User: The target is a DUF4873 domain-containing protein from Micromonosporaceae, possibly just one domain of it.

Target sequence: MRLETEHGTFEVQARMLGRVEPVDGRYHWDGRIEPDERIAALVRSGARQARLDGVAVRLTEVDPWGGVLVRGTRP

Starting minibinder: SRREELIRELLRLFRRMVDRFPEGEQEAFRKFFRAMMEILKALKKGNRKKVRKALKEFRKVLKKFAKKYPEVKEYLIEIYMVMIMLIDLYEDDD

Computed backbone of the complex, before any changes:
């Protein structure tokens, strides 16, 4: 998958948990970018806004194994 | 409710993970379960400082269990993701 950030574009492996209509009436995506030190370093330095295959996402945190958690709020 | 659904999913993942082990080895996961429950207790009290402290400890427990039991690492990853979703849901409601 193609991750576009303010510091560059990267090819990554990611899994999305699919789309579920939430209580707040919005579509949410939750996912995980598999461990990649390039992405983890960006998130630790404060990067949060990105696009994953053209979809706006938020990089939320680095997990205990170096993966990066991702959240989308709108299709 | 969405909170209840996430709590059920968390417990389902934990049970499925533990069921991969013989009954005599399941005792090792008692510490893991207690660490999970500490986060849930802190969330219900609305104490954000305790949530962050319990989460930091849970991250350590997760890393330790992934090393000791590499065969359940995918369950541990999913449990962490669901826990973060649950924490975020509680914080958004406050």
């Amino acid at each position: 998958m193609r991750l576009e950030t303010e510091h560059g574009t990267f090819e990554v492996q990611a899994r999305m948990l699919g789309r579920v209509e939430p209580v707040d009436g919005r579509y949410h995506w939750d996912g995980r970018i598999e461990p990649d030190e390039r992405i983890a370093a960006l998130v630790r330095s404060g990067a949060r806004q990105a696009r994953l295959d053209g979809v706006a996402v938020r990089l939320t945190e680095v997990d205990p194994w170096g993966g990066v958690l991702v959240r989308g709020t709108r299709p | 409710s969405r909170r209840e659904e996430l709590i059920r999913e968390l417990l389902r993942l934990f049970r499925r993970m533990v069921d991969r082990f013989p009954e005599g080895e399941q005792e090792a996961f008692r510490k893991f379960f207690r660490a999970m429950m500490e986060i849930l207790k802190a969330l219900k009290k609305g104490n954000r400082k305790k949530v962050r402290k319990a989460l930091k400890e849970f991250r350590k427990v997760l890393k330790k269990f992934a090393k000791k039991y590499p065969e359940v690492k995918e369950y541990l990853i999913e449990i962490y993701m669901v826990m973060i979703m649950l924490i975020d849901l509680y914080e958004d409601d406050d």

Advisor: All structures and binding effects here are computed predictions, not laboratory measurements.

User: The binder's Arg2 grazes target Pro22, while its Arg59 salt-bridges target Glu61, hydrogen-bonds to the Val62 backbone and rests against Pro64. Does changing arginine 2 to isoleucine and arginine 59 to tyrosine weaken binding?

Advisor: Yes, predicted binding is far weaker, with no reliable bound structure. Losing Arg59's charge pairing is the likelier cause, though neither replacement is tested alone. The starting design remains the parent.

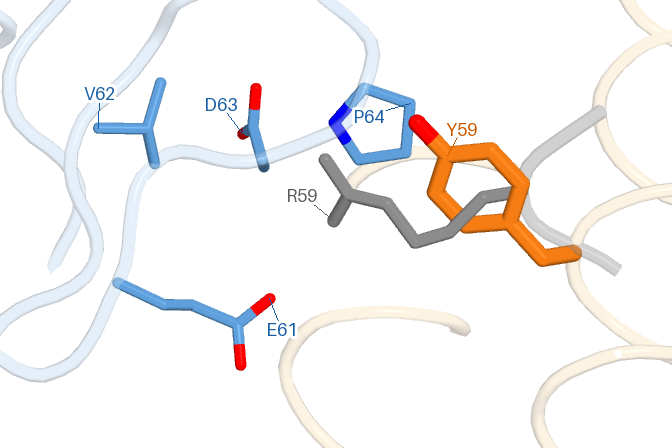
Arginine 59 to tyrosine near target Glu61, Val62 and Pro64, with the old side chain gray, the new one orange and target residues blue. These views use one predicted model apiece and draw its polar contacts as dashes; the discussion ignores those that don't recur across predictions.

User: Binder Lys63 lies against target Pro64, and binder Asp92 brushes target Arg71. Do lysine 63 to glutamate and aspartate 92 to glutamine improve binding, or are they a liability?

Advisor: They're a predicted liability, so the parent stays. Glu63 still meets Pro64, while Gln92 makes no lasting contact. Added negative charge near the target's acidic Glu61 and Asp63 may hurt, as may removing an acid near Arg71.

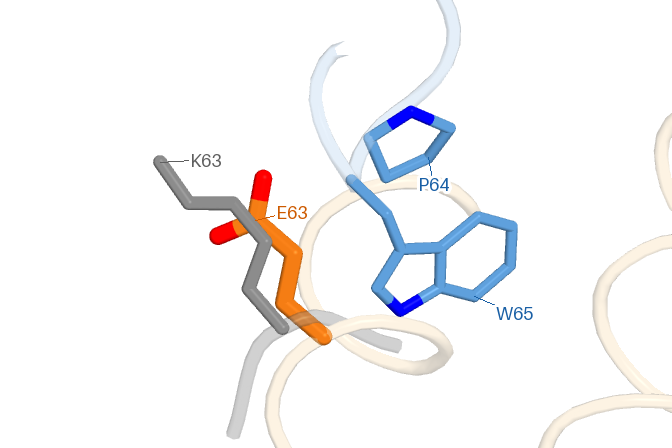
Lysine 63 to glutamate beside target Pro64 and Trp65.

User: Binder Lys73 contacts target Trp65, Met81 covers target Leu17, Gly31 and Arg32, and Ile84 meets target Glu61 and Leu69. Evaluate lysine 73 to methionine, methionine 81 to serine and isoleucine 84 to valine: better, worse or equivalent?

Advisor: Equivalent in the predictions, and not kept. Met73 and Val84 retain their partners, Ser81 only skims the target, and binder Met85 gains contact with target Arg71. Bulk at 81 appears dispensable.

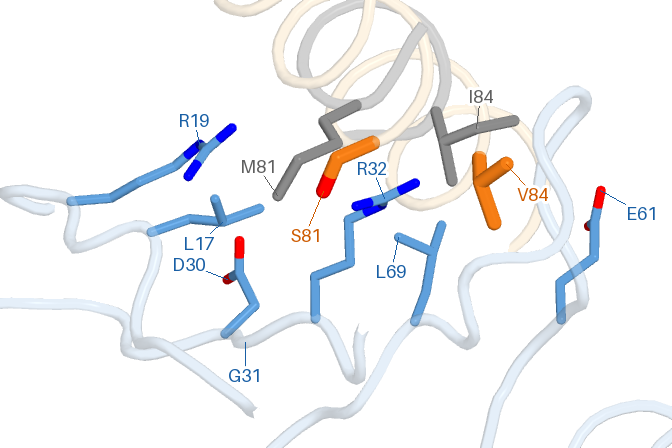
Methionine 81 to serine and isoleucine 84 to valine near target Leu17, Asp30, Glu61 and Leu69.

User: Binder Ala66 sits against target Trp65, and binder Glu74 salt-bridges target Arg15. Do alanine 66 to serine and glutamate 74 to arginine make a weaker binder?

Advisor: No, predicted binding is about the same, and the parent stands. Ser66 adds a hydrogen bond to Trp65, while Arg74 puts a like charge beside Arg15. The effects may cancel, or both may be small.

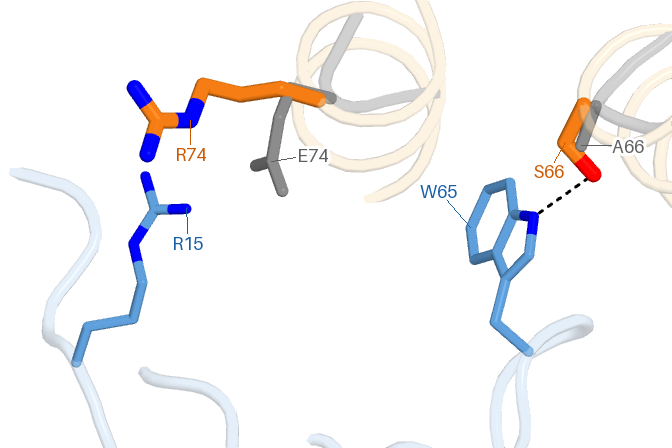
Alanine 66 to serine and glutamate 74 to arginine by target Trp65 and Arg15.

User: Binder Lys73 touches target Trp65, and binder Met85 touches target Asp30. Are lysine 73 to methionine and methionine 85 to arginine a help or a liability?

Advisor: They improve predicted binding, and this variant becomes the parent. Met73 stays on Trp65, Arg85 salt-bridges Asp30 and reaches target Val20, and binder Leu62 gains target Pro64. Giving the aspartate a positive partner plausibly helps, though that replacement isn't isolated.

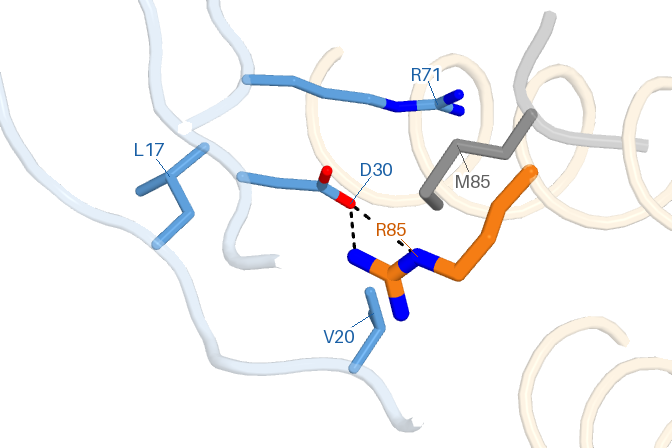
Methionine 85 to arginine near target Val20, Asp30 and Arg71.

User: Binder Ile77 nestles against target Arg32 and Trp65, while Asp92 now has no regular partner. How do isoleucine 77 to alanine and aspartate 92 to proline rate: better, worse or equivalent?

Advisor: Far worse by prediction, with no trustworthy complex, so both are dropped. Alanine probably leaves a gap beside Trp65, and proline could also disturb the end of the binder's fourth helix.

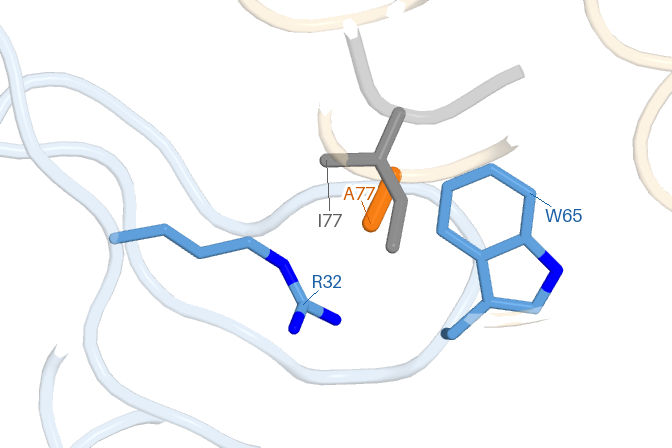
Isoleucine 77 to alanine beside target Arg32 and Trp65.

User: Binder Glu74 pairs with target Arg15, Leu76 contacts target Trp65, and Leu89 has no steady partner. Do glutamate 74 to isoleucine, leucine 76 to valine and leucine 89 to tryptophan weaken binding?

Advisor: Yes, it's predicted to be weaker, and the parent stays. Val76 keeps Trp65 and Trp89 reaches target Val23, but the Arg15 salt bridge goes, as does binder Arg59's hydrogen bond to target Val62. The binder may shift, since reversing the charge at 74 was tolerated earlier.

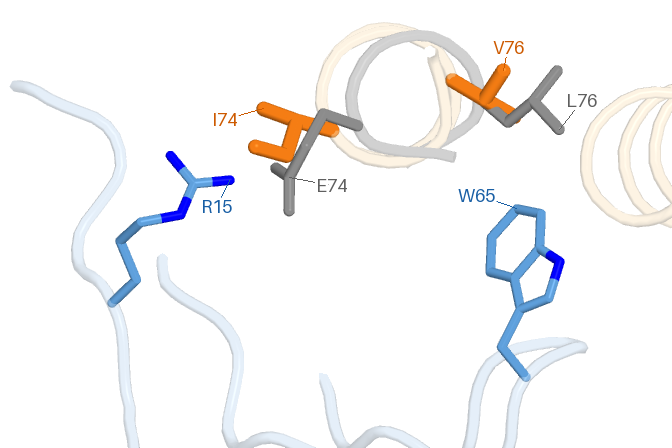
Leucine 76 to valine and glutamate 74 to isoleucine by target Trp65 and Arg15.

User: Binder Tyr80 hydrogen-bonds to target Glu61 and lies across Asp63, Pro64 and Leu69. Binder Ile84 also meets Glu61. Do tyrosine 80 to lysine and isoleucine 84 to tyrosine help or hinder?

Advisor: They're a large predicted liability, yielding no dependable bound structure, and are discarded. Lysine likely can't replace the ring's broad packing, and tyrosine may crowd position 84.

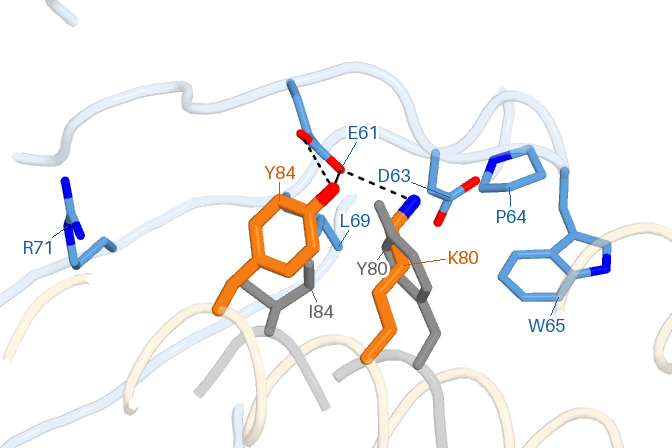
Tyrosine 80 to lysine and isoleucine 84 to tyrosine near target Glu61, Asp63, Pro64 and Leu69.

User: Binder Arg2 skims target Val20 and Glu21, and binder Lys63 leans on target Pro64. Evaluate arginine 2 to lysine and lysine 63 to arginine: better, worse or equivalent?

Advisor: Computed binding is equivalent, leaving the parent unchanged. Lys2 salt-bridges Glu21, and Arg63 keeps Pro64. Both replacements preserve charge, and the new bridge may be too peripheral to matter.

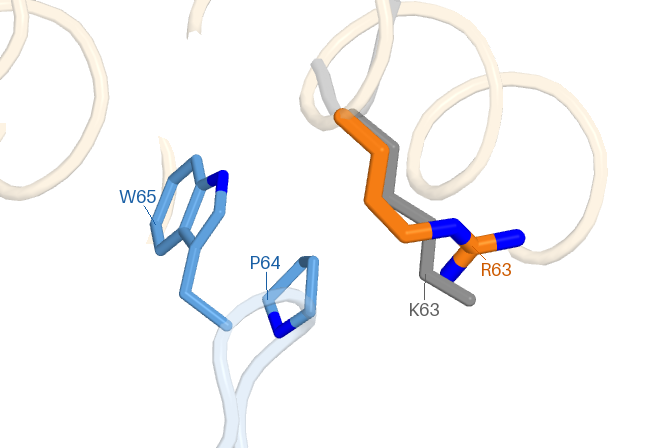
Lysine 63 to arginine beside target Pro64 and Trp65.

User: Binder Phe32 makes no steady target contact, Ala66 meets target Trp65, and Ile84 meets target Glu61. Do phenylalanine 32 to leucine, alanine 66 to glycine and isoleucine 84 to valine give a weaker binder?

Advisor: No, a stronger one by prediction, and it becomes the parent. Leu32 stays off the target, and Gly66 and Val84 touch it only lightly. However, Trp65 gains a hydrogen bond from binder Leu62's backbone and packing from binder Tyr80. Smaller side chains may let it settle in, though no single replacement can be credited.

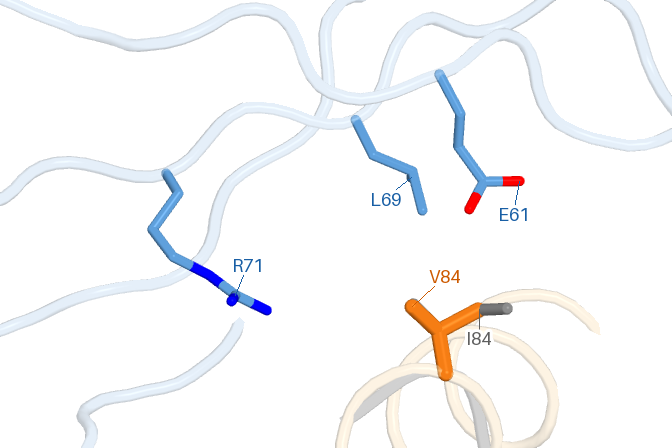
Isoleucine 84 to valine near target Glu61, Leu69 and Arg71.

User: Binder Glu5 has no regular partner, and Lys63 now just grazes target Pro64 and Trp65. Are glutamate 5 to arginine and lysine 63 to alanine an improvement or a liability?

Advisor: Neither; they're predicted to be neutral and aren't kept. Arg5 brushes target Glu21, Ala63 makes the same faint contacts as lysine, and binder Met81 loses target Gly31. Both replaced positions seem marginal.

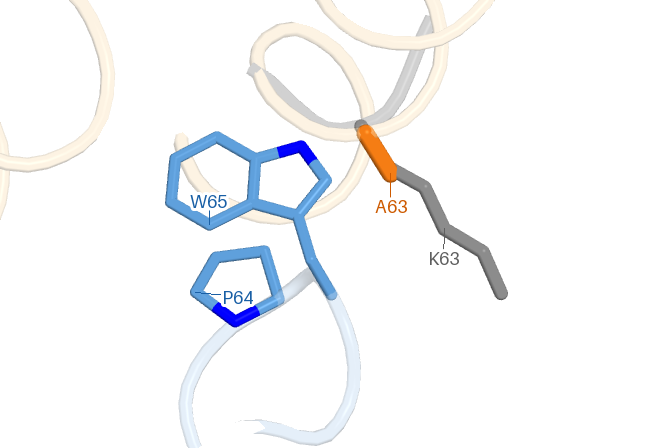
Lysine 63 to alanine by target Pro64 and Trp65.

User: Binder Leu55 has no lasting target contact, while Met81 covers target Leu17, Asp30, Gly31 and Leu69. Are leucine 55 to lysine and methionine 81 to serine better, worse or equivalent?

Advisor: A better binder in the predictions, and the new parent. Lys55 salt-bridges target Glu61. Ser81 makes little contact, but binder Ile77 reaches Leu17 and Val84 settles against Glu61 and Leu69, although binder Leu62 loses its hydrogen bond. A second positive partner for Glu61 and a closer fit could both contribute.

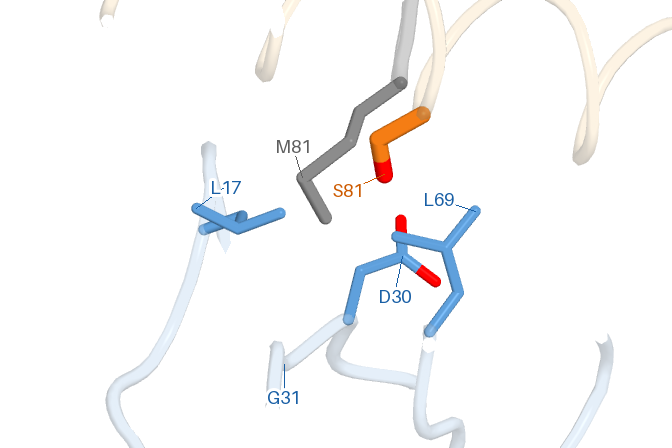
Methionine 81 to serine near target Leu17, Asp30, Gly31 and Leu69.

User: Binder Lys55 pairs with target Glu61. Binder Leu62 presses on target Pro64 and Trp65, which Lys63 only brushes. Do lysine 55 to asparagine, leucine 62 to methionine and lysine 63 to methionine weaken binding?

Advisor: Yes, expected binding is weaker, so the parent holds. Asn55 loses the salt bridge, Met62 keeps only Trp65, and Met63 remains peripheral. The lost charge pair and Pro64 packing are the likely costs.

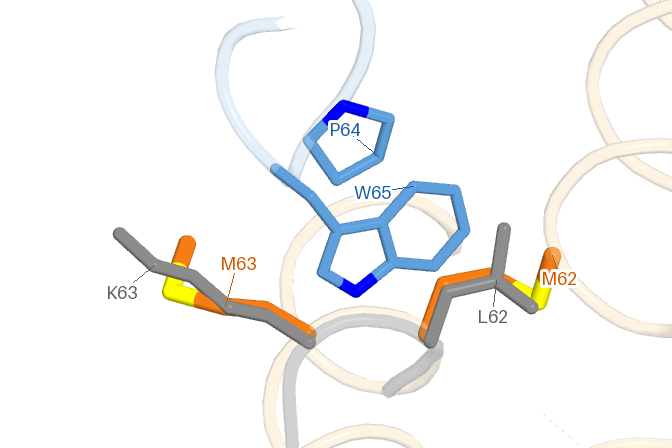
Leucine 62 to methionine and lysine 63 to methionine beside target Pro64 and Trp65.

User: Binder Arg59 engages target Glu61, Val62 and Pro64, and binder Val84 fits against target Glu61 and Leu69. Do arginine 59 to valine and valine 84 to histidine improve binding or harm it?

Advisor: They're a modelled liability and are dropped. Val59 keeps only Pro64, which binder Leu62 no longer contacts. His84 hydrogen-bonds to Glu61, but apparently can't make up for arginine's salt bridge and backbone hydrogen bond.

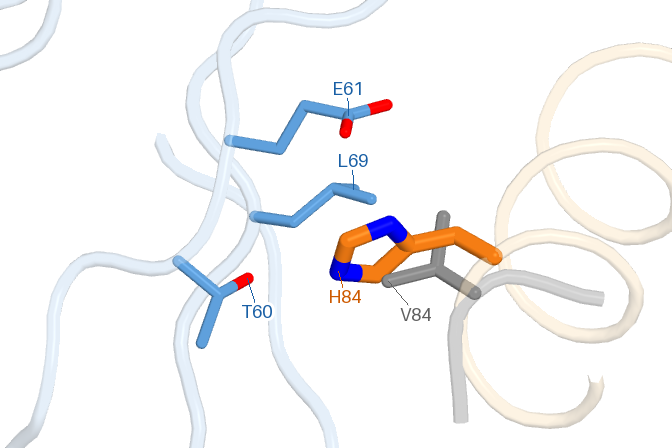
Arginine 59 to valine's companion replacement, valine 84 to histidine, near target Thr60, Glu61 and Leu69.

User: Binder Lys63 skims target Pro64 and Trp65, and binder Glu78 skims target Leu17 and Gly18. Evaluate lysine 63 to alanine with glutamate 78 to asparagine: better, worse or equivalent?

Advisor: Predicted to be equivalent, so the parent stays. Ala63 keeps its light contacts and Asn78 still brushes Leu17, suggesting there is little to lose at either position.

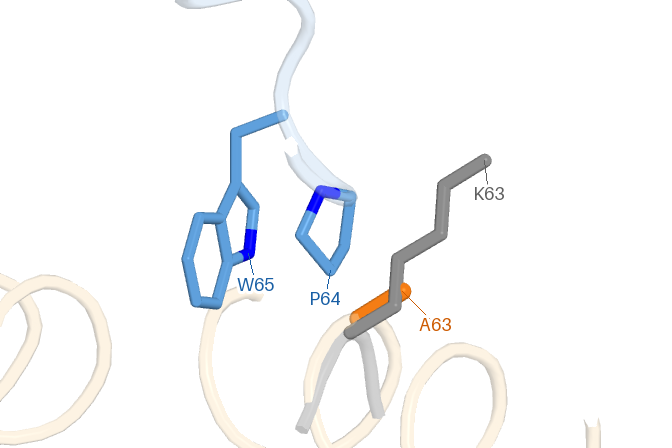
Lysine 63 to alanine near target Pro64 and Trp65.

User: Binder Arg30 has no steady target contact, and Lys63 lightly touches target Pro64 and Trp65. Do arginine 30 to lysine and lysine 63 to alanine make a weaker binder?

Advisor: No, predicted binding is essentially unchanged, and the parent is retained. Lys30 stays off the target, and alanine again seems sufficient for the glancing contacts at 63.

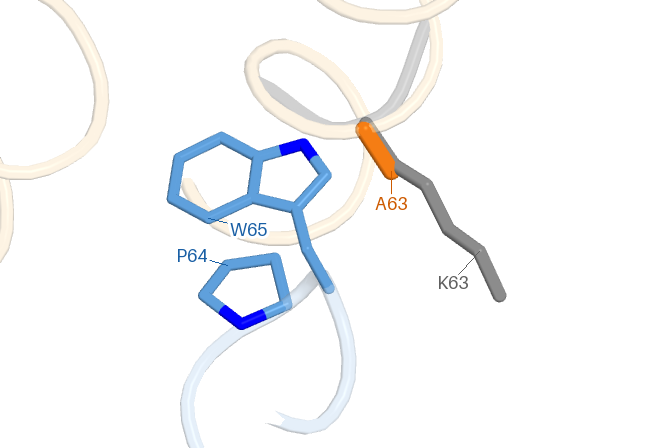
Lysine 63 to alanine next to target Pro64 and Trp65.

User: Which design is best overall, and what does this target want?

Advisor: The best is the current parent: SRREELIRELLRLFRRMVDRFPEGEQEAFRKLFRAMMEILKALKKGNRKKVRKAKKEFRKVLKKFGKKYPEVMEYLIEIYSVMVRLIDLYEDDD

It carries Leu32, Lys55, Gly66, Met73, Ser81, Val84 and Arg85, and is predicted to bind far better than the start, with a confidently modelled interface.

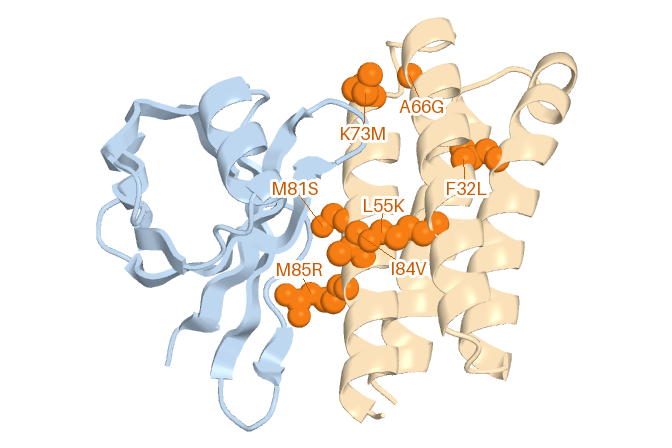
The final complex, with the target pale blue, the binder pale orange and side chains that differ from the start as orange spheres.

The predictions favor a nonpolar pocket for the target's Pro64 and Trp65 loop, built from binder Leu62, Met73, Leu76, Ile77 and Tyr80, whose hydroxyl also bonds to target Glu61. Around it they favor complementary charges: binder Lys55 and Arg59 for target Glu61, and binder Arg85 for target Asp30. Binder Glu74 and Asp88 pair with target Arg15 and Arg71, though the first pair appears less critical and the second is untested. Small side chains suit binder positions 66, 81 and 84, while 63 accepts lysine, arginine or alanine.

Because the replacements come in groups, individual roles remain inferences. The predictions argue against removing the binder's positive charges at 55 and 59, shrinking Ile77, losing the ring at 80, or placing a ring at 84 or an acid at 63.